# Side-chain substitutions in a minibinder designed against CobN

Target, from the gammaproteobacterial cobaltochelatase subunit CobN: LHSGRNLFAFEADKVPTRAAYEAGAEAFGQLLESYRAEHQGRAPEKLAFSLWSSETMRHLGIVESQALHALGLRPRWDAGGRLLALDIVPAAELGRPRVDVVLQVTSVYRDQFDGFMRLLAEAIERL

Starting design, an 82-residue minibinder: MSRRERKLREAIRIARALARKNASEEEQSNGMYYFDDDGKLKDADSDEEVDVDEEVEVEESLSGSIIELHFPGFQFFTIDLN

In silico complex, binder last:
């Protein structure tokens, strides 16, 4: 008789999705290309990202994925699409310096996406 | 000034600018920002300069290798990889 009473949670534990991670790669690549064109081929040293729960519920993690690409992190998902971990992309595979990141969040975002934030912190400890 | 201190100062400058900018916005949207060669903070989508308010007070806390910066209504997590 038990139902999926937590479906309302909008499946925050599946953010970023695989599609969002791929879209984030394209968006981040475009930023890098544009930045380098204006800065003698240099990559940015630091990027900041403002994150809002309503927006992330809409795009399912595209902006978060840009931050992950900047840091050189890759999601690992289970069969149901739940985020299990953020793995380190080795420097040889990444092919560029990692970019420092600043994330702006609200308490609402931190509460809703606490799983993502925790996995991110775990990955940074390993970097 | 050490590298760690310089990076923290940069992160605080970003946090101050974004806290000011986002405090007044009626419609909230994700954004991406970078420093140009002159040290000016730019909005990646519009390429317009974001004004930095040096007077906003910042409360720091350290959580592992991530430094948290706290403002009214916002929290900033700084990830400096060296």
């Amino acid at each position: 008789l038990h139902s999926g009473r937590n479906l309302f949670a909008f499946e925050a534990d599946k953010v970023p999705t695989r599609a969002a991670y791929e879209a984030g790669a394209e968006a981040f690549g475009q930023l890098l290309e544009s930045y380098r064109a204006e800065h003698q081929g240099r990559a940015p040293e630091k990027l900041a990202f403002s994150l809002w729960s309503s927006e992330t519920m809409r795009h399912l993690g595209i902006v978060e994925s840009q931050a992950l690409h900047a840091l050189g992190l890759r999601p690992r998902w289970d069969a149901g699409g739940r985020l299990l971990a953020l793995d380190i992309v080795p420097a040889a595979e990444l092919g560029r310096p990692r970019v420092d990141v600043v994330l702006q969040v609200t308490s609402v975002y931190r509460d809703q996406f606490d799983g993502f934030m925790r996995l991110l912190a775990e990955a940074i400890e390993r970097l | 000034m050490s590298r760690r201190e310089r990076k923290l100062r940069e992160a605080i400058r970003i946090a101050r600018a974004l806290a000011r900018k986002n405090a007044s916005e009626e419609e909230q949207s994700n954004g991406m920002y970078y420093f140009d060669d002159d040290g000016k903070l730019k909005d990646a989508d519009s390429d317009e300069e974001v004004d930095v308010d040096e007077e906003v007070e910042v409360e720091e806390s350290l959580s592992g290798s991530i430094i948290e910066l706290h403002f009214p209504g916002f929290q900033f997590f700084t990830i400096d990889l060296n």

The site centred on two target strands, K46–S50 and D100–V105, with their flanking helices and loops. The binder paired with the first through the segment around its Y33, and with the second through its fifth strand, Q75–I79, while its first helix lay across both. All structures and effects on binding came from a computational model's assessment of the interface, and none was measured.

Each variant was made from the best design so far, called the parent sequence. Residues belong to the binder unless marked as the target's.

## 1. I79V

Predicted affinity decreased following I79V. In the fifth strand, I79 had rested among target L71, V101, L120 and I124. Valine is one carbon smaller and may have underfilled this hydrophobic pocket, although the variant could not be placed reliably.

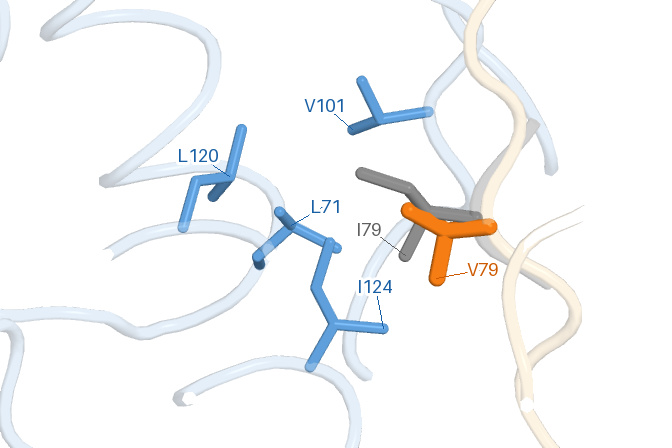
I79V beside target L71, V101, L120 and I124, with the old side chain gray, the new one orange and target residues blue. Throughout, dashed lines are the polar contacts of just the one model drawn; the discussion ignores those that don't recur across predictions.

## 2. Q75M

After Q75M, the binder was expected to bind about as before. This strand position kept its backbone hydrogen bond with target V105. Methionine gave up a hydrogen bond to target R110 but lay against target V105, S107 and R110, which may have compensated.

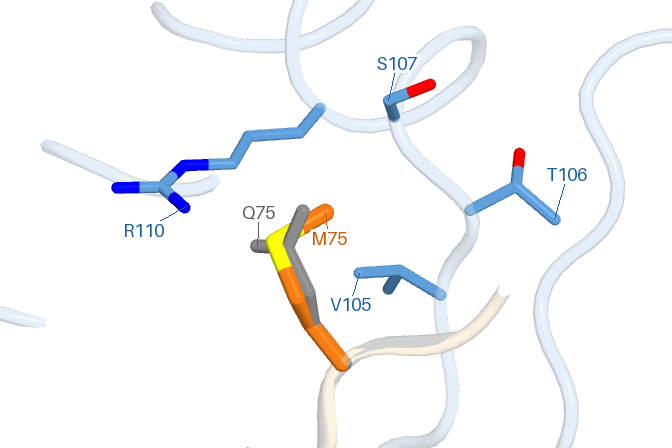
Q75M with target V105, T106, S107 and R110.

## 3. N22L

N22L destabilized the modelled complex. In the first helix, N22 had touched target W52 and hydrogen-bonded to target Q104. Leucine touched both but could not form the bond, suggesting that the polar amide mattered. I14 also lost contact with target A48.

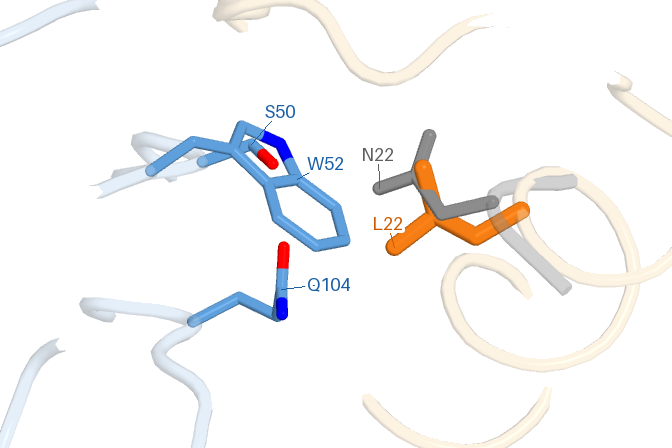
N22L with target S50, W52 and Q104.

## 4. E10I, Q28E, F35L and Q75N

With E10I, Q28E, F35L and Q75N, computed affinity fell. I10 and E28 still met target K46 and W52, respectively, but L35 made no lasting contact and the shorter N75 lost the hydrogen bond to target R110. Packing by I14 and Y33 around target A48 was also lost, so several changes could have contributed.

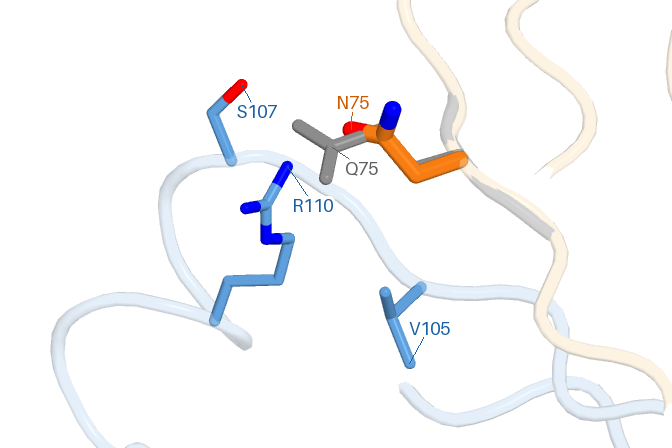
Q75N with target V105, S107 and R110.

## 5. D37N, E68D and F76Y

After D37N, E68D and F76Y, the binder was predicted to bind far more loosely, with no dependable bound arrangement. D37N removed the charge that had paired with target R42, and E68D shortened the partner of target R110. F76Y added a hydroxyl to a ring lying on target V102 and Q104. Their effects could not be separated.

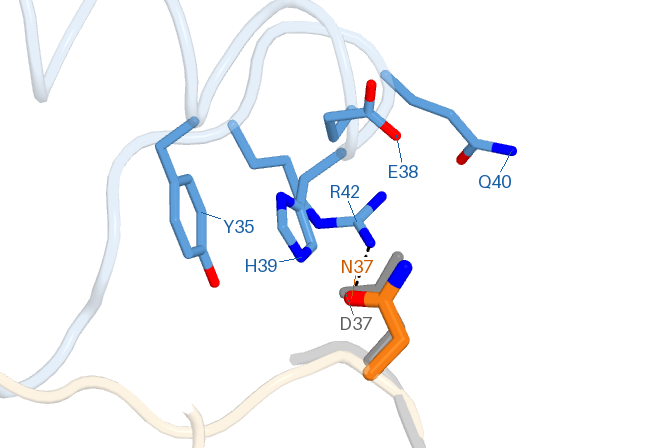
D37N with target Y35, E38, H39 and R42.

## 6. A11M, Q28W and F76Y

Together, A11M, Q28W and F76Y greatly destabilized the predicted complex and left its geometry uncertain. All three added bulk: helix position 11 near target K46 and V102, loop position 28 beside target W52, and strand position 76 over target V102 and Q104. Crowding was one possible cause.

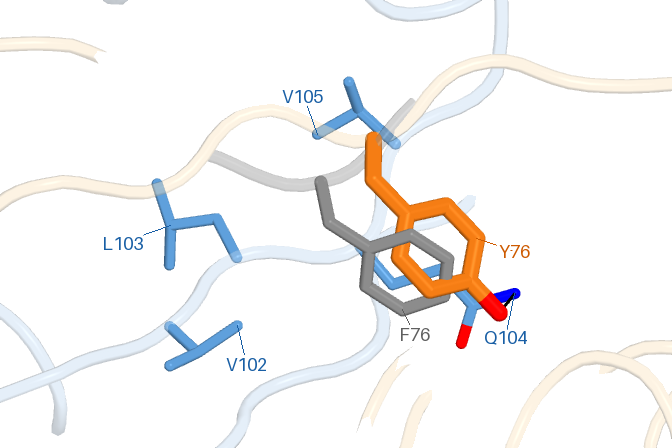
F76Y with target V102, L103, Q104 and V105.

## 7. K7P, F35Y and F74P

Following K7P, F35Y and F74P, predicted affinity dropped sharply, and the binder found no convincing placement. K7 had formed a salt bridge with target D100, F74 had contacted target W52, Q104 and T106, and F35 had been peripheral. Besides removing two interacting side chains, the prolines may have distorted the helix and strand.

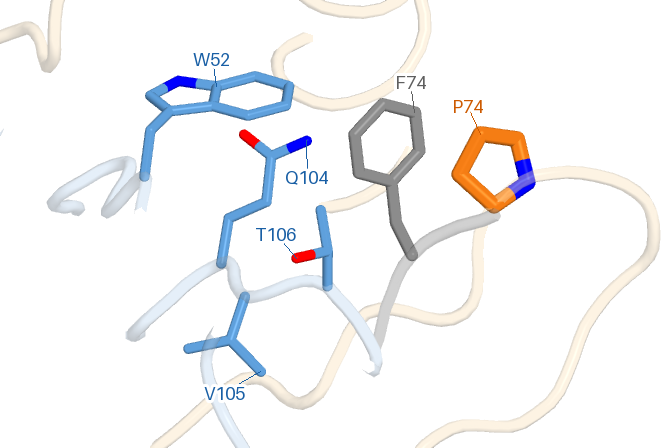
F74P, laid onto the earlier design's pose, with target W52, Q104 and T106.

## 8. E10Q, M32P and Q75E

After E10Q, M32P and Q75E, the binder was expected to bind far more tightly, and this variant became the parent sequence. E75 kept its backbone pairing with target V105 and formed a salt bridge with target R110. P32 retained target L31 and F49 and exchanged polar target Q66 for hydrophobic target L47, while Q10 only grazed target K46.

Nearby, N30 gained a backbone hydrogen bond with target S50 but lost contacts with target E55 and H59. Charge pairing and a stiffer loop plausibly helped, though neither was tested alone.

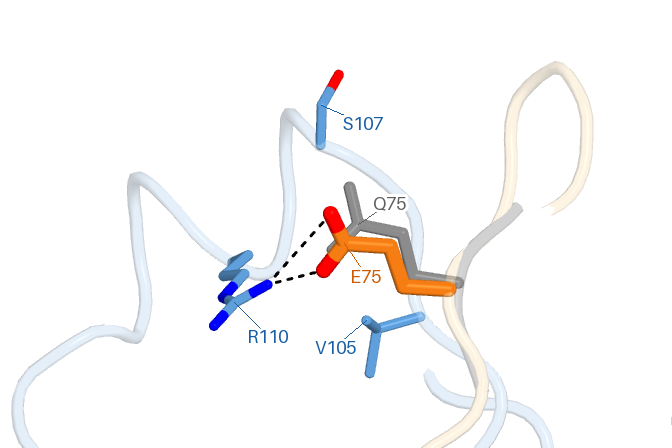
Q75E with target V105, S107 and R110.

## 9. I14W, D37Q and F76Y

I14W, D37Q and F76Y strongly destabilized the modelled complex, which had no well-defined arrangement. Tryptophan added considerable bulk to the helix beside target K46, and Q37 lacked the charge to pair with target R42. F76Y had now accompanied a large loss three times, which cast suspicion on it without isolating it.

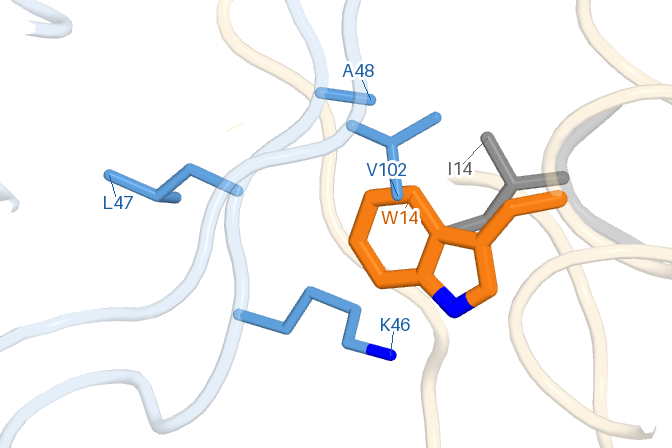
I14W with target K46, L47, A48 and V102.

## 10. L18Q, Q28R, A44M and F77L

Computed affinity decreased greatly with L18Q, Q28R, A44M and F77L, and the binder shifted on the target. Unlike phenylalanine, L77 did not reach target M117, and its backbone paired with target V105 instead of target L103. R28 left target W52, and N22 lost its hold on target W52 and Q104. New contacts from Q18 to target Q104 and from M44 to target L31 and Y35 apparently did not compensate.

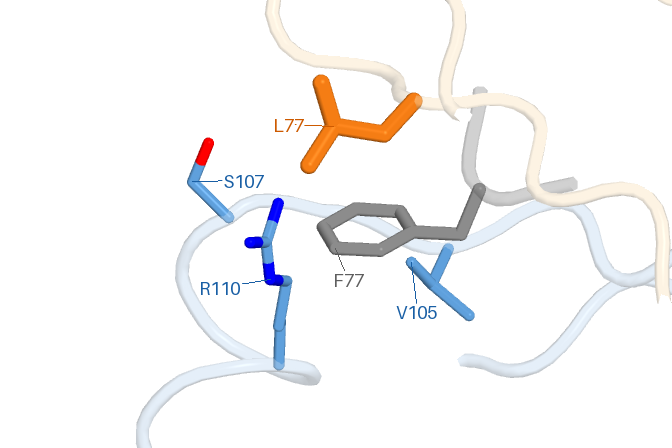
F77L, with the old binder laid onto the new pose, beside target V105, S107 and R110.

## 11. L18I, F74Y and E75K

After L18I, F74Y and E75K, much looser binding was predicted. I18 remained marginal to the interface, and Y74 lost contact with target T106. K75 replaced the salt bridge to target R110 with neighbouring positive charges, making repulsion a plausible contributor.

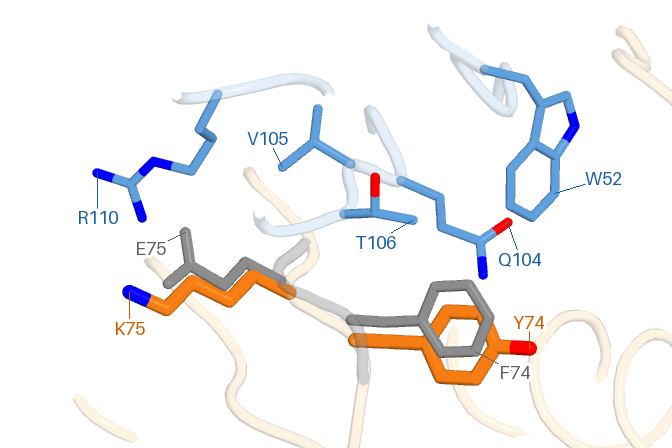
E75K and F74Y with target W52, Q104, T106 and R110.

## 12. K7N, P32V, F76Q and L81T

K7N, P32V, F76Q and L81T destabilized the computed complex. N7 traded the salt bridge with target D100 for a hydrogen bond to target K46. V32 lost target L47, and nearby N30 lost its bonds to the backbone of target S50. Q76 and T81 added hydrogen bonds to target Q104 and D100, respectively, but T81 no longer reached target L71 and L127. The polar gains seemed insufficient to offset these losses.

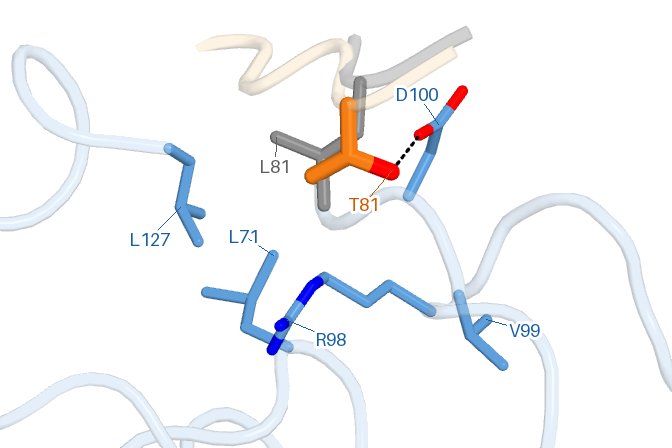
L81T with target L71, R98, D100 and L127.

## 13. Q28F, P32Y and F76S

Following Q28F, P32Y and F76S, predicted affinity fell steeply, and no trustworthy bound structure emerged. Two large rings entered the loop facing target W52, L31 and F49, while serine removed the ring covering target V102 and Q104. Either loop crowding or lost strand packing could have been responsible.

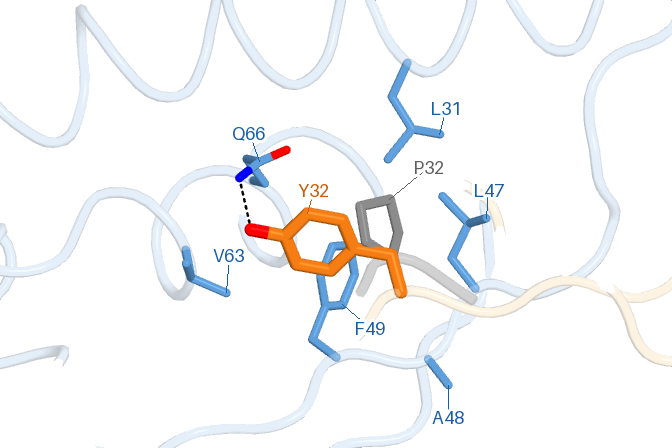
P32Y with target L31, L47, F49 and Q66.

## 14. Q28P

After Q28P, the binder was predicted to bind more tightly, and the substitution was carried forward. Proline kept the contact with target W52 and added one with target E55, while I79 gained packing against target V101. Because proline restricts the backbone, it may have held this loop in a shape suited to the site.

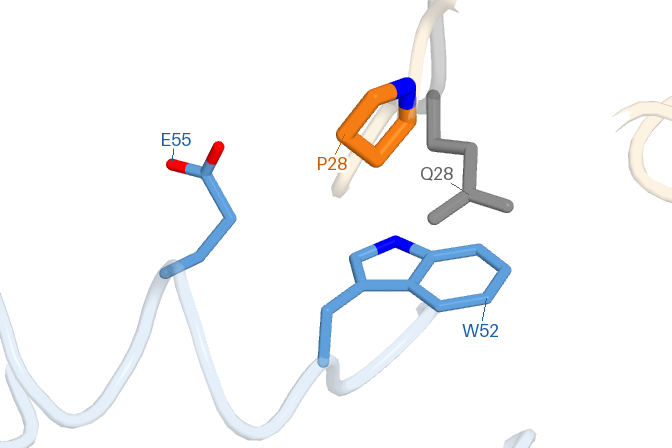
Q28P with target W52 and E55.

## 15. Y34I

Y34I greatly destabilized the modelled complex. In the first strand, Y34 had leaned on target Y35. Isoleucine touched target L31, Y35 and L47, and F35 gained backbone pairing with target K46. However, N30 lost a hydrogen bond to the backbone of target S50, and D37 lost contact with target H39. These mixed changes did not readily explain so large a decline.

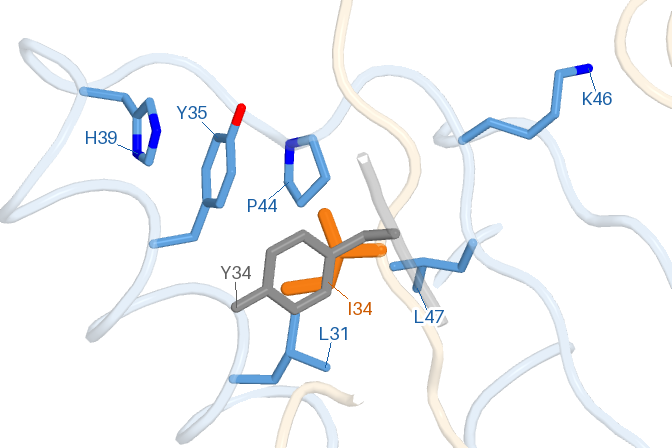
Y34I with target L31, Y35, H39, K46 and L47.

## 16. V52G, S65P and I66F

Computed affinity was much lower with V52G, S65P and I66F. P65 gained packing against target A121, I124 and E125, whereas F66 kept target A121 but lost target I124. Loop position 52 had no stable contact before or after. The contacts explained little, though glycine and proline might have disturbed the binder's own loops.

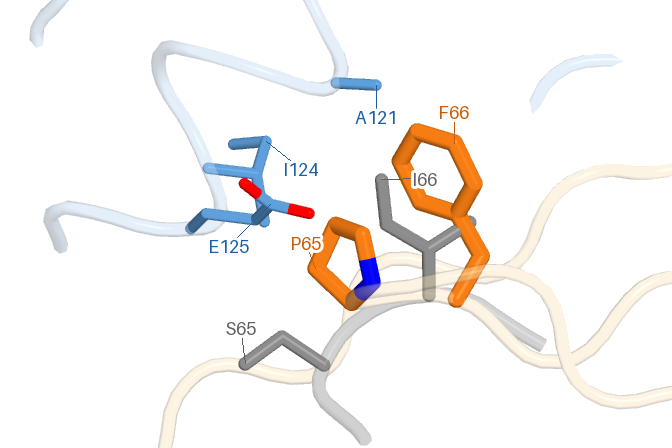
I66F and S65P with target A121, I124 and E125.

## 17. P32Q, Y34I, S65K and E75S

After P32Q, Y34I, S65K and E75S, far weaker binding was expected. Q32 withdrew from the hydrophobic patch of target L31, L47 and F49, and I34 met target L47 instead of target Y35. S75 offered target R110 a hydrogen bond in place of a salt bridge, and K7 lost its pairing with target D100. K65 reached target I124 and the backbone of target L127, but its own effect could not be distinguished.

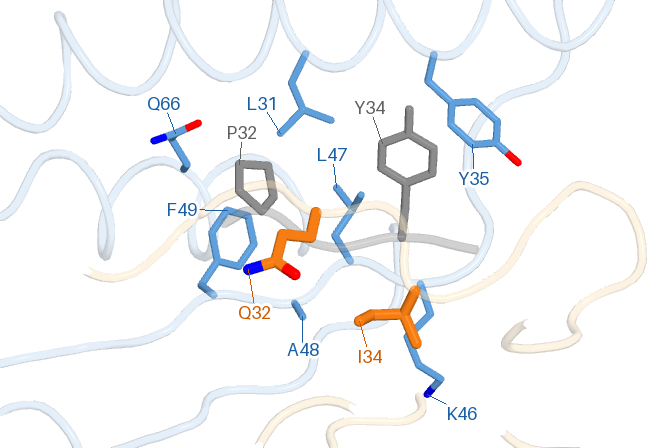
P32Q and Y34I with target L31, Y35, L47 and F49.

## 18. S65K, F71Y, T78A and D80N

S65K, F71Y, T78A and D80N stabilized the predicted complex, and all four entered the parent sequence. Where serine had only brushed target I124, K65 lay along target I124 and E125 and hydrogen-bonded to the backbone of target E125 and L127. Lysine generally suits the exposed carbonyls at a helix end.

N80 replaced a salt bridge to target K46 with a hydrogen bond and removed a negative charge beside target D100. A78 made little contact and Y71 none that persisted, while I14 regained target A48 and V102. The lysine contacts and reduced repulsion may both have helped.

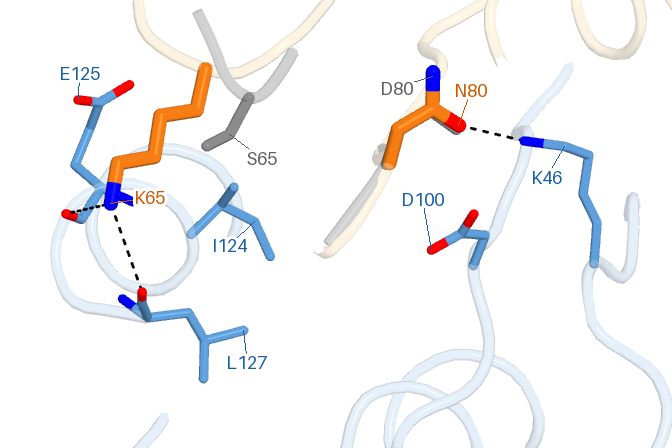
S65K and D80N with target K46, D100, I124, E125 and L127.

## 19. Y34I

When Y34I was applied to the new parent sequence, predicted affinity decreased. Isoleucine contacted target Y35 and L47, and F35 again paired with target K46, but D37 approached the like-charged target E45 and I14 lost target A48. As in variant 15, N30 lost a hydrogen bond to the backbone of target S50, suggesting that tyrosine helped position the preceding loop.

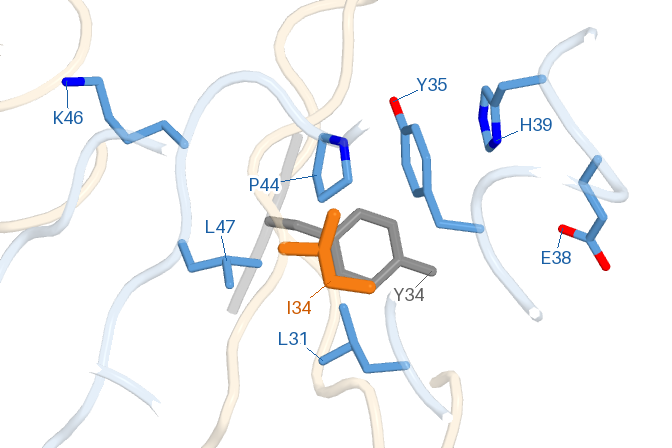
Y34I with target Y35, K46 and L47.

## Final design and preferences of the site

Variant 18 was the best design and was predicted to bind far better than the starting design, with a confidently modelled interface. It carried E10Q, Q28P, M32P, S65K, F71Y, Q75E, T78A and D80N.

Final sequence: MSRRERKLRQAIRIARALARKNASEEEPSNGPYYFDDDGKLKDADSDEEVDVDEEVEVEESLSGKIIELHYPGFEFFAINLN

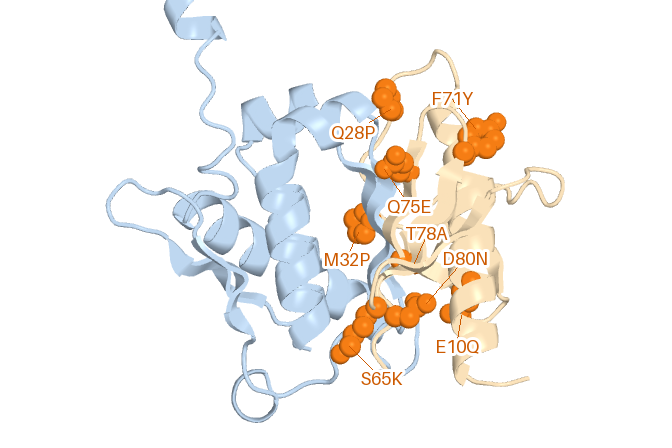
The final complex, with the target pale blue, the binder pale orange and side chains that differ from the start shown as orange spheres.

The predictions favored a binder that paired its backbone with both target strands and covered the adjoining surface with large hydrophobic side chains: F74, F76, F77, I79 and L81. Single substitutions supported isoleucine over valine at 79, asparagine over leucine at 22, tyrosine over isoleucine at 34, and proline over glutamine at 28.

Evidence from combined substitutions was less direct. It favored glutamate at 75 opposite target R110, proline at 32 against target L31 and F49, lysine at 65 by the helix end at target E125, and a neutral amide at 80 near target D100. The best design also retained I14 and I66 for packing, N30 for hydrogen bonds to target S50, and the salt bridges of K7 and D37 with target D100 and R42.

Changes to avoid, judged only from variants with several substitutions, included a positive charge at 75, replacement of the phenylalanines at 74, 76 or 77, and proline within the contacting helix or strand. Added contacts did not reliably improve predicted binding when existing hydrogen bonds or packing were lost in exchange.